Let's begin with the surface that our binder covers. It belongs to a DsrE family protein from Pseudomonadota, and it is mostly helical, with a patch of nonpolar side chains bordered by charged and polar ones.

Here is the target: MGTAKTLVVLGRHDHTEAMRVAAGLTIFGHAVRLILMGGPVADTPENAVQAESLELADVEPETTVPDQGLPYLDTAALAAALATAEAVISL

And here is our starting design, a minibinder of 83 residues: SNIDISGYSPRVQSLIIDMIHYARIDPADLTEKRKRRLEALLKSSFAVMRERLPEGEVKKIVREVRAVGPVGDFIWRVYLANQ

Two binder helices meet this surface. The first runs from the target's Glu17 and Arg20 toward its Phe28, and the second passes over the target's Ile27, Ala23, Leu56 and Ala57. At each step we mutate the binder and compare it with the running best, and only improvements carry forward. Every structure you'll hear about is computed, and every outcome is judged from the computed interface, not measured.

We start with S14T+L38D, which, relative to the starting design, is predicted to strongly disfavor complex formation. Originally, binder Ser14 hydrogen-bonds to the target's Glu17 and Arg20, and binder Leu38 rests against target Ile27. The variant can't be placed on the target with confidence. A carboxylate is costly to bury beside an isoleucine, so Asp38 is the natural suspect, but we can't separate the two mutations.

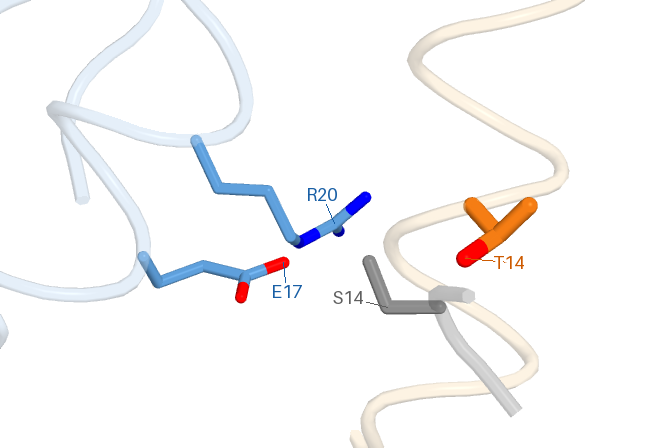
S14T beside target Glu17 and Arg20, with the old side chain in gray, the new one in orange and the target's residues in blue. Here and below, any dashes link polar atoms that lie close in one sampled model; the discussion ignores those that don't recur across predictions.

The L41I variant is predicted to bind the target worse. Leu41, on the binder's second helix, lies against target Ala23 and Ile27, and with isoleucine there is no reliable model of the complex. The two side chains are the same size, but isoleucine branches right next to the backbone, so this position may be sensitive to shape. We keep leucine.

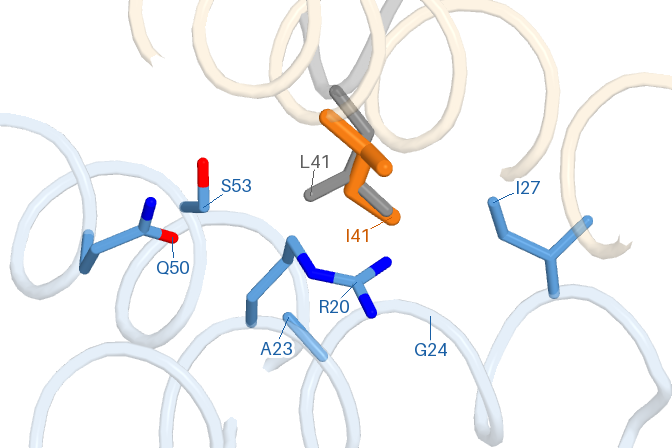
L41I among target Arg20, Ala23, Gly24, Ile27, Gln50 and Ser53.

Applied to the running best, I5V+I25L favors binding in the prediction. Both positions are in binder loops, and position 5 has no lasting contact with the target before or after. Ile25 touches target Met1 and Phe28, whereas Leu25 keeps only Phe28. Perhaps leucine sits better against that ring, though either mutation could be responsible. Both carry forward.

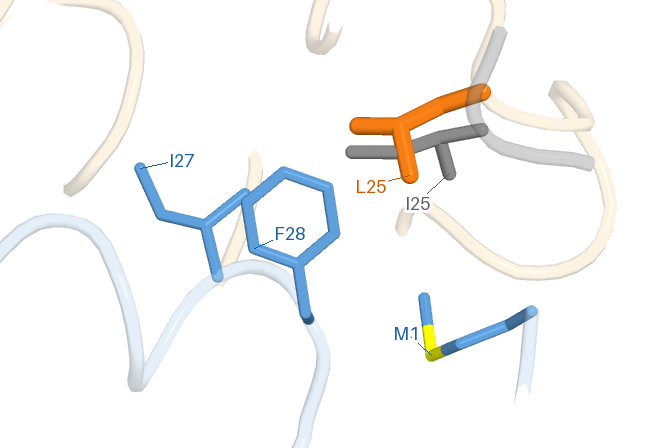
I25L near target Met1, Ile27 and Phe28.

Now we set the K59E variant against the running best, and its computed binding is superior. Position 59, on the binder's third helix, makes no consistent contact with the target as lysine or as glutamate. Elsewhere, binder Leu41 loses touch with target Ile27. The contacts don't explain this gain, but Glu59 joins the running best.

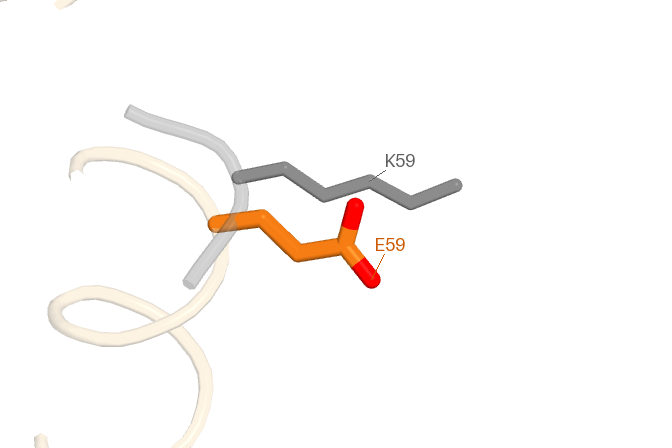
K59E, with no target residue close enough to be drawn.

Relative to the running best, Y22I+L25A seems, in the model, to disfavor complex formation severely. Tyr22, on the binder's first helix, covers target Ile27 and Phe28, and binder Leu25 also leans on Phe28. With both made smaller, no dependable arrangement of the complex emerges. Presumably too much nonpolar surface is gone, although we can't say which loss matters more. We drop the pair.

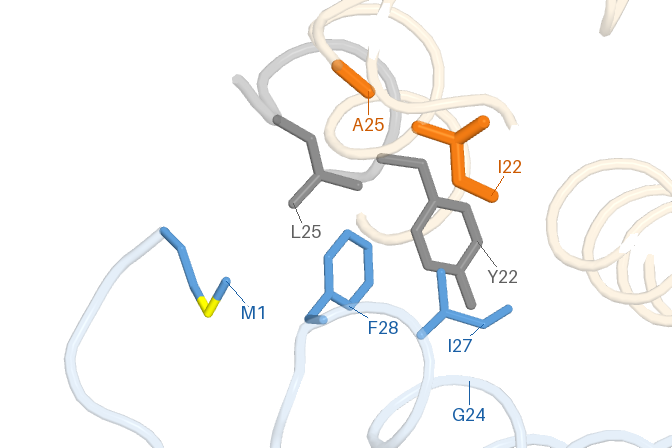
Y22I+L25A with target Met1, Gly24, Ile27 and Phe28.

The R37A variant is expected to bind the target far worse. Arg37, on the binder's second helix, lies across target Ile27, Leu56 and Ala57. It also hydrogen-bonds to the target's Thr26 and Leu56 backbone, and forms a salt bridge with target Asp58. Alanine keeps the nonpolar neighbors and loses the polar bonds. New contacts appear along the same helix, but binder Tyr22, Arg34 and Leu38 all come away from target Ile27. A lone methyl group apparently offers too little in exchange, and the running best stands.

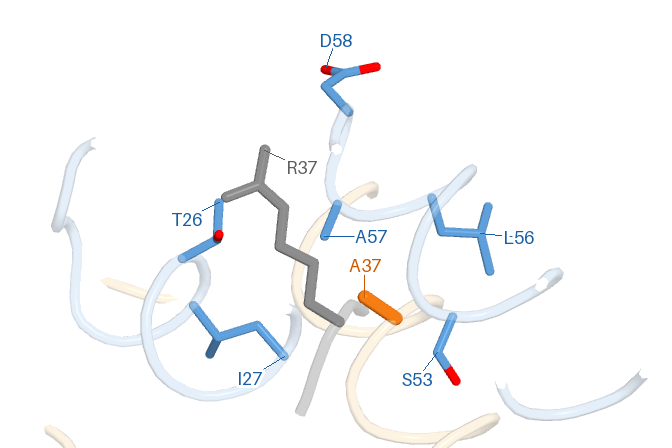
R37A with target Thr26, Ile27, Leu56, Ala57 and Asp58.

Applied to the running best, R37G+A40L strongly disfavors modelled binding. Binder Ala40 only grazes target Ser53 and Leu56, and leucine there reaches target Val49, Glu52 and Ser53. But Gly37 hardly meets target Ile27 and Leu56, and binder Arg34 loses Ile27 too. Glycine has no side chain and tends to loosen a helix, which probably outweighs anything the leucine adds. Neither is kept.

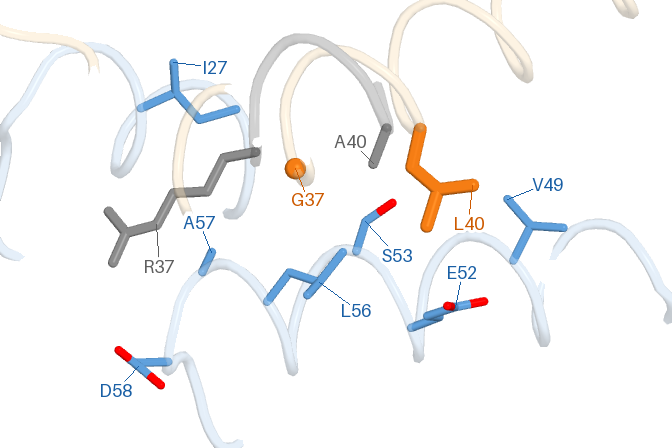
R37G+A40L with target Ile27, Val49, Glu52, Ser53, Leu56 and Asp58.

When the R37V variant is set against the running best, its predicted binding is far superior. Valine gives up the arginine's hydrogen bonds and salt bridge, holds on to target Ile27, Leu56 and Ala57, and adds target Ala23. Binder Lys33 now settles against target Ala57 and Asp58, and binder Leu41 against target Arg20, while binder Arg11 and Ser14 let go of target Glu17.

Why would valine and alanine differ so much? The target forms a nonpolar pocket here, and a reasonable reading is that valine fills it, where alanine leaves space and arginine brings a charge into greasy surroundings. Val37 carries forward.

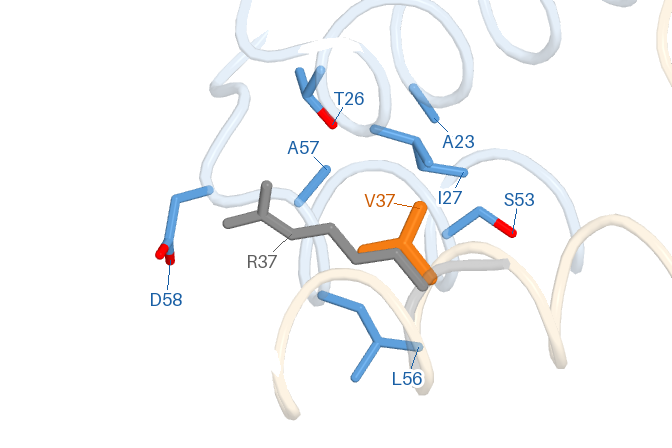
R37V with target Ala23, Thr26, Ile27, Leu56, Ala57 and Asp58.

Relative to this new running best, H21R+R34Q seems to leave predicted complex formation unaffected. On the binder's first helix, Arg21 lies against target Phe28 just as histidine does. On the second, Gln34 keeps target Ile27 and adds a hydrogen bond to the backbone of target Thr26, while binder Lys33 loses its packing against target Ala57 and Asp58. Gain and loss may cancel, and the pair isn't adopted.

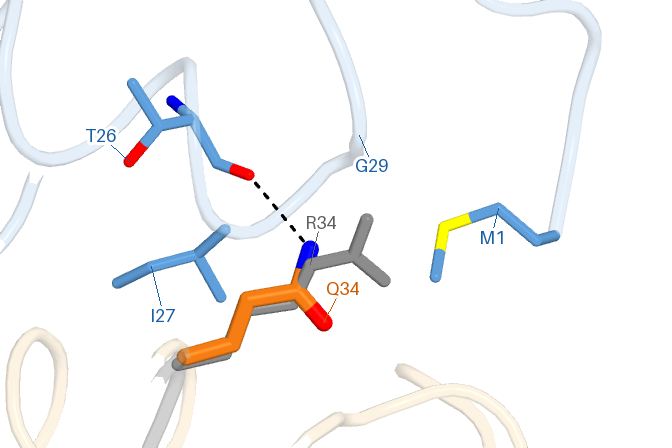
R34Q near target Met1, Thr26, Ile27 and Gly29.

The V48A variant is computed to bind the target about as well. Val48, on the binder's second helix, merely brushes target Glu46, and alanine makes no lasting contact. Binder Arg11 picks up salt bridges with target Asp14 and Glu17 to no net benefit, perhaps because water competes well for such charges. Valine stays.

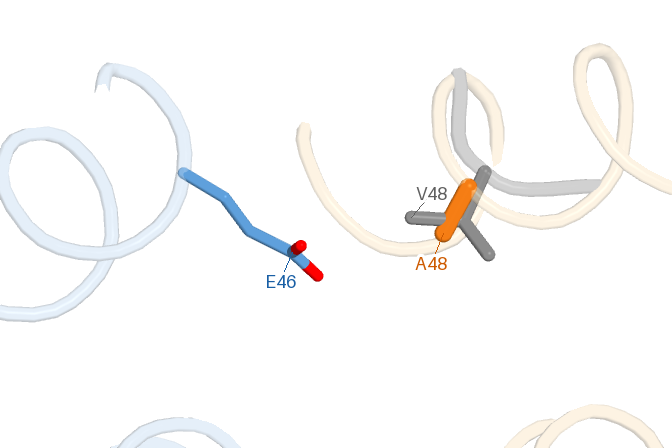
V48A beside target Glu46.

Applied to the running best, L15D+R34L is predicted to disfavor binding heavily. Binder Leu15 normally lies along target Arg20, and binder Arg34 against target Ile27, but this variant's placement is too uncertain to read contacts from. You might expect aspartate to welcome an arginine. However, binder Asp18 already pairs with that charge, and leucine may be needed to cover the arginine's hydrocarbon stem. Leu34 could share the blame, and both mutations are dropped.

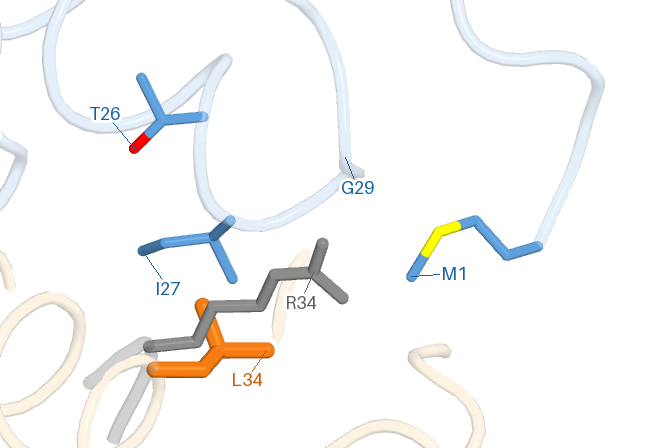
R34L, with the variant laid onto the earlier design's pose, near target Met1, Thr26, Ile27 and Gly29.

Next, H21R alone is set against the running best, and its modelled binding is indistinguishable. Histidine and arginine both contact target Phe28. Each has a flat group that can lie against an aromatic ring, which may be why either serves. We stay with histidine.

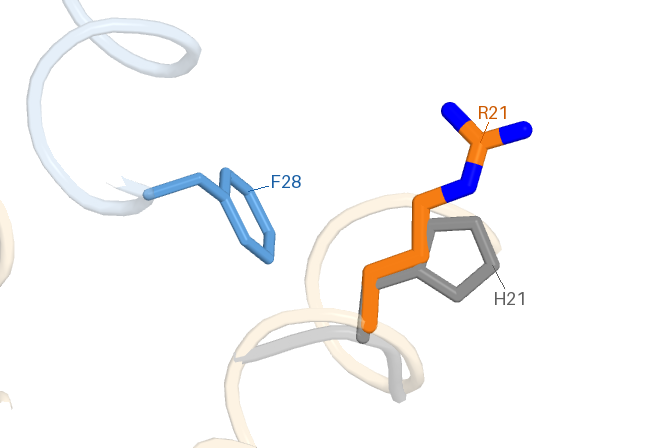
H21R beside target Phe28.

Relative to the running best, A40K+S44N seems to make no difference to computed complex formation. Where binder Ala40 scarcely reaches the target, lysine lies along target Glu52, Ser53 and Leu56 and forms a salt bridge with Glu52. A turn further along the binder helix, position 44 trades a hydrogen bond to target Gln50 for contact with target Val49. So added contacts needn't make a better design, and we leave this pair behind.

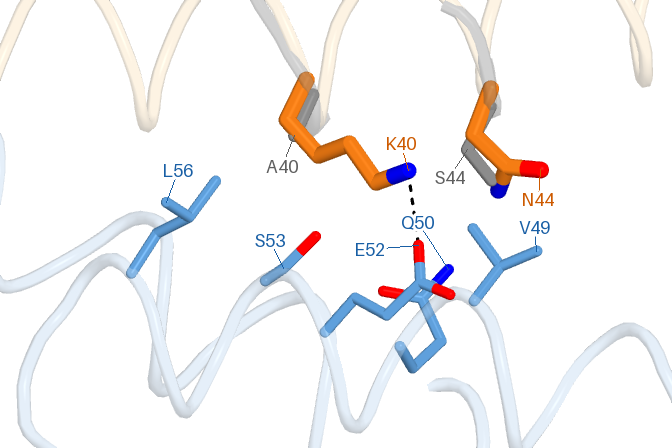
A40K+S44N with target Val49, Gln50, Glu52, Ser53 and Leu56.

The L15K+L25I variant is predicted to bind the target much worse. Binder Lys15 still lies along target Arg20 and gains a salt bridge to target Glu17, but it puts a positive charge right beside that arginine. Binder position 25 returns to isoleucine, touching target Met1 and Phe28. Meanwhile binder His21 loses target Phe28, and binder Leu41 loses target Ser53. Charge repulsion is a plausible cause, though this step also undoes part of an earlier improvement. Both leucines stay.

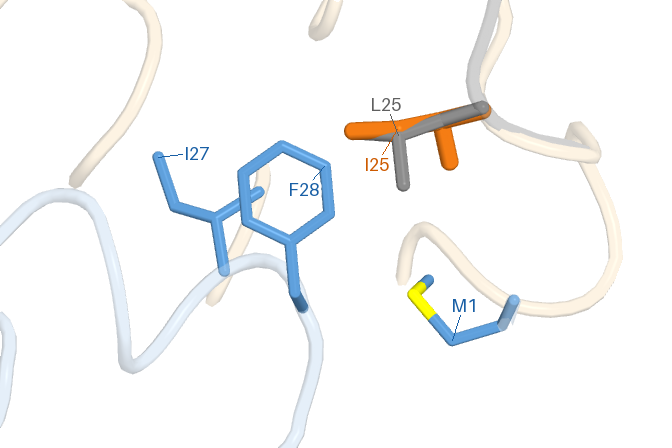
L25I near target Met1, Ile27 and Phe28.

Applied by itself to the running best, S44N is binding-neutral in the model. The serine's hydrogen bond to target Gln50 gives way to one with target Glu46, plus contact with target Val49. This edge of the site appears to offer a small polar side chain a choice of partners. Serine is retained.

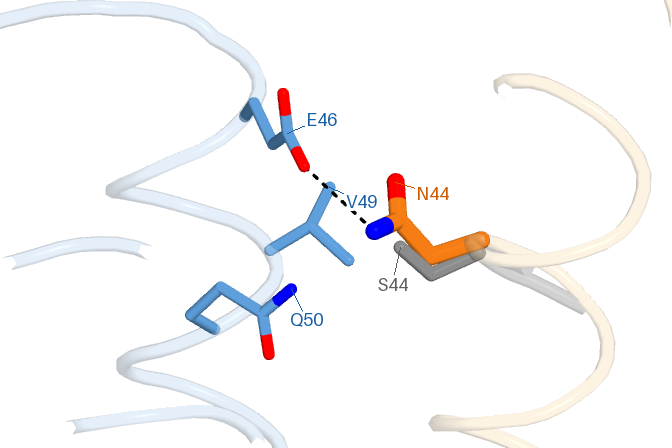
S44N with target Glu46, Val49 and Gln50.

We then set R34Q alone against the running best, and in predicted binding the two can't be told apart. As before, glutamine keeps target Ile27 and hydrogen-bonds to the backbone of target Thr26, while binder Lys33 eases off target Ala57 and Asp58. The positive charge at position 34 therefore looks dispensable, but with nothing gained, arginine stays.

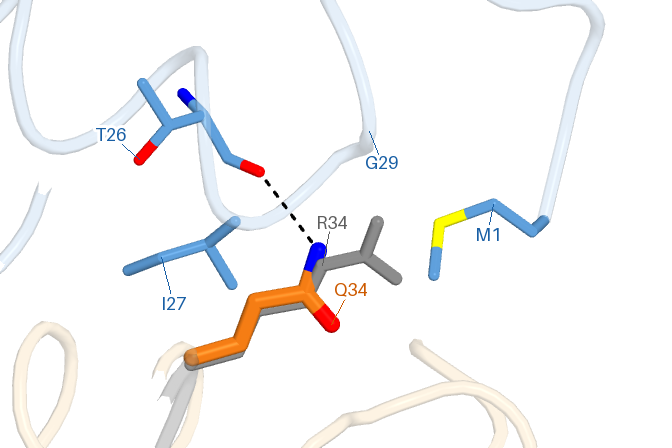
R34Q alongside target Met1, Thr26, Ile27 and Gly29.

Relative to the running best, V37Y is expected to disfavor complex formation sharply. Tyrosine keeps target Ala23 and Ile27, reaches the target's Gly24, Phe28 and Ser53, and hydrogen-bonds to its Arg20 backbone. But it leaves target Leu56 and Ala57, and the binder's Leu15, His21 and Tyr22 lose target Arg20, Phe28 and Ile27, respectively. The ring is probably too large for the pocket and intrudes where the first helix sits. We keep valine.

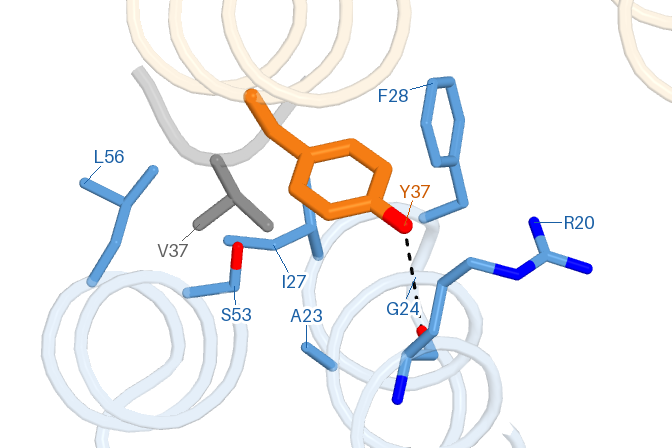
V37Y among target Arg20, Ala23, Gly24, Ile27, Phe28, Ser53 and Leu56.

The R11H variant binds the target about as well, according to the prediction. Arg11, on the binder's first helix, forms a salt bridge with target Glu46, whereas histidine just skims target Glu17. That suggests, again, that salt bridges from this position are worth little. The running best is unchanged.

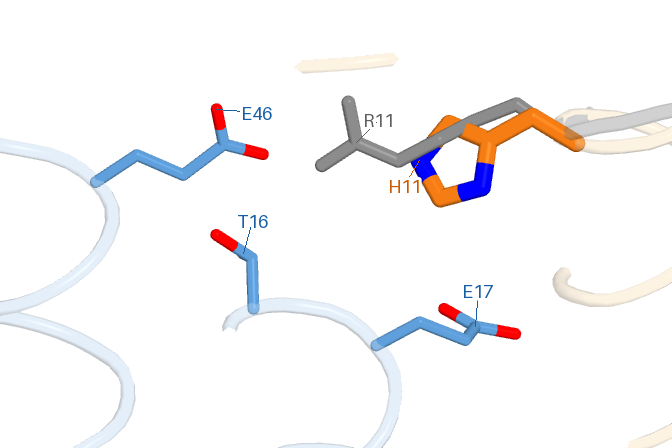
R11H near target Thr16, Glu17 and Glu46.

Applied to the running best, Y22N+V37G greatly disfavors computed binding. It removes the binder's ring from target Ile27 and Phe28, along with the valine that sits among target Ala23, Ile27, Leu56 and Ala57, and no trustworthy complex results. Lost nonpolar packing is the likely reason, in line with earlier steps at both positions, though we can't divide the damage between them. Neither carries forward.

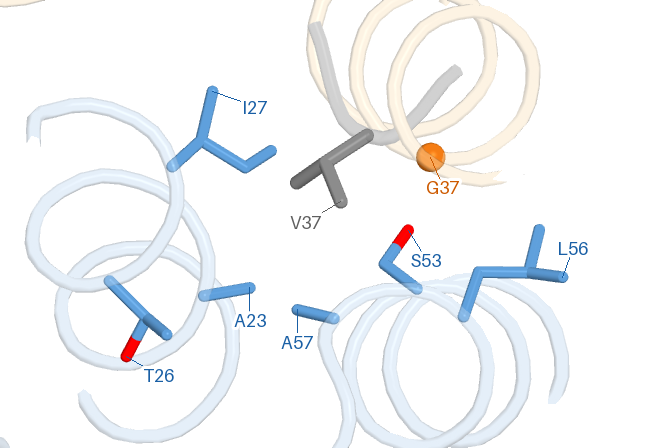
V37G with target Ala23, Thr26, Ile27, Ser53, Leu56 and Ala57.

So the best design overall carries I5V+I25L+R37V+K59E. Its interface is modelled with confidence, and it is predicted to bind far better than the starting design.

Here is its sequence: SNIDVSGYSPRVQSLIIDMIHYARLDPADLTEKRKRVLEALLKSSFAVMRERLPEGEVEKIVREVRAVGPVGDFIWRVYLANQ

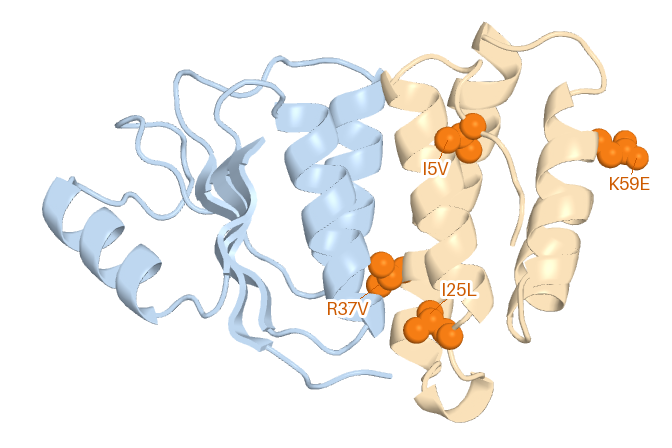
The whole final complex, with the target in pale blue, the binder in pale orange and the side chains that differ from the start as orange spheres.

What, then, does this target want from a binder? Above all, the predictions favor a compact nonpolar side chain at binder position 37, in the pocket formed by target Ala23, Ile27, Leu56 and Ala57. Valine is the best of those tried, well ahead of arginine, alanine and tyrosine. Around it, they favor keeping the target's Ile27 and Phe28 covered by binder Tyr22, Leu25 and Leu38, and its Arg20 flanked by binder Leu15, although that evidence comes from paired mutations. At binder position 41 they prefer leucine to isoleucine, and at 59 glutamate to lysine, the latter for no reason visible in the contacts.

The rim is more forgiving, with binder positions 11, 21, 34, 40, 44 and 48 each accepting a substitute at little predicted cost or benefit. The salt bridges from binder Asp18 to target Arg20 and from binder Lys33 to target Asp58 remain in the final design, but no step tests them. What the predictions advise against is leaving the pocket empty or overfilling it and, more tentatively, shrinking the side chains around it or replacing the interface leucines with charges.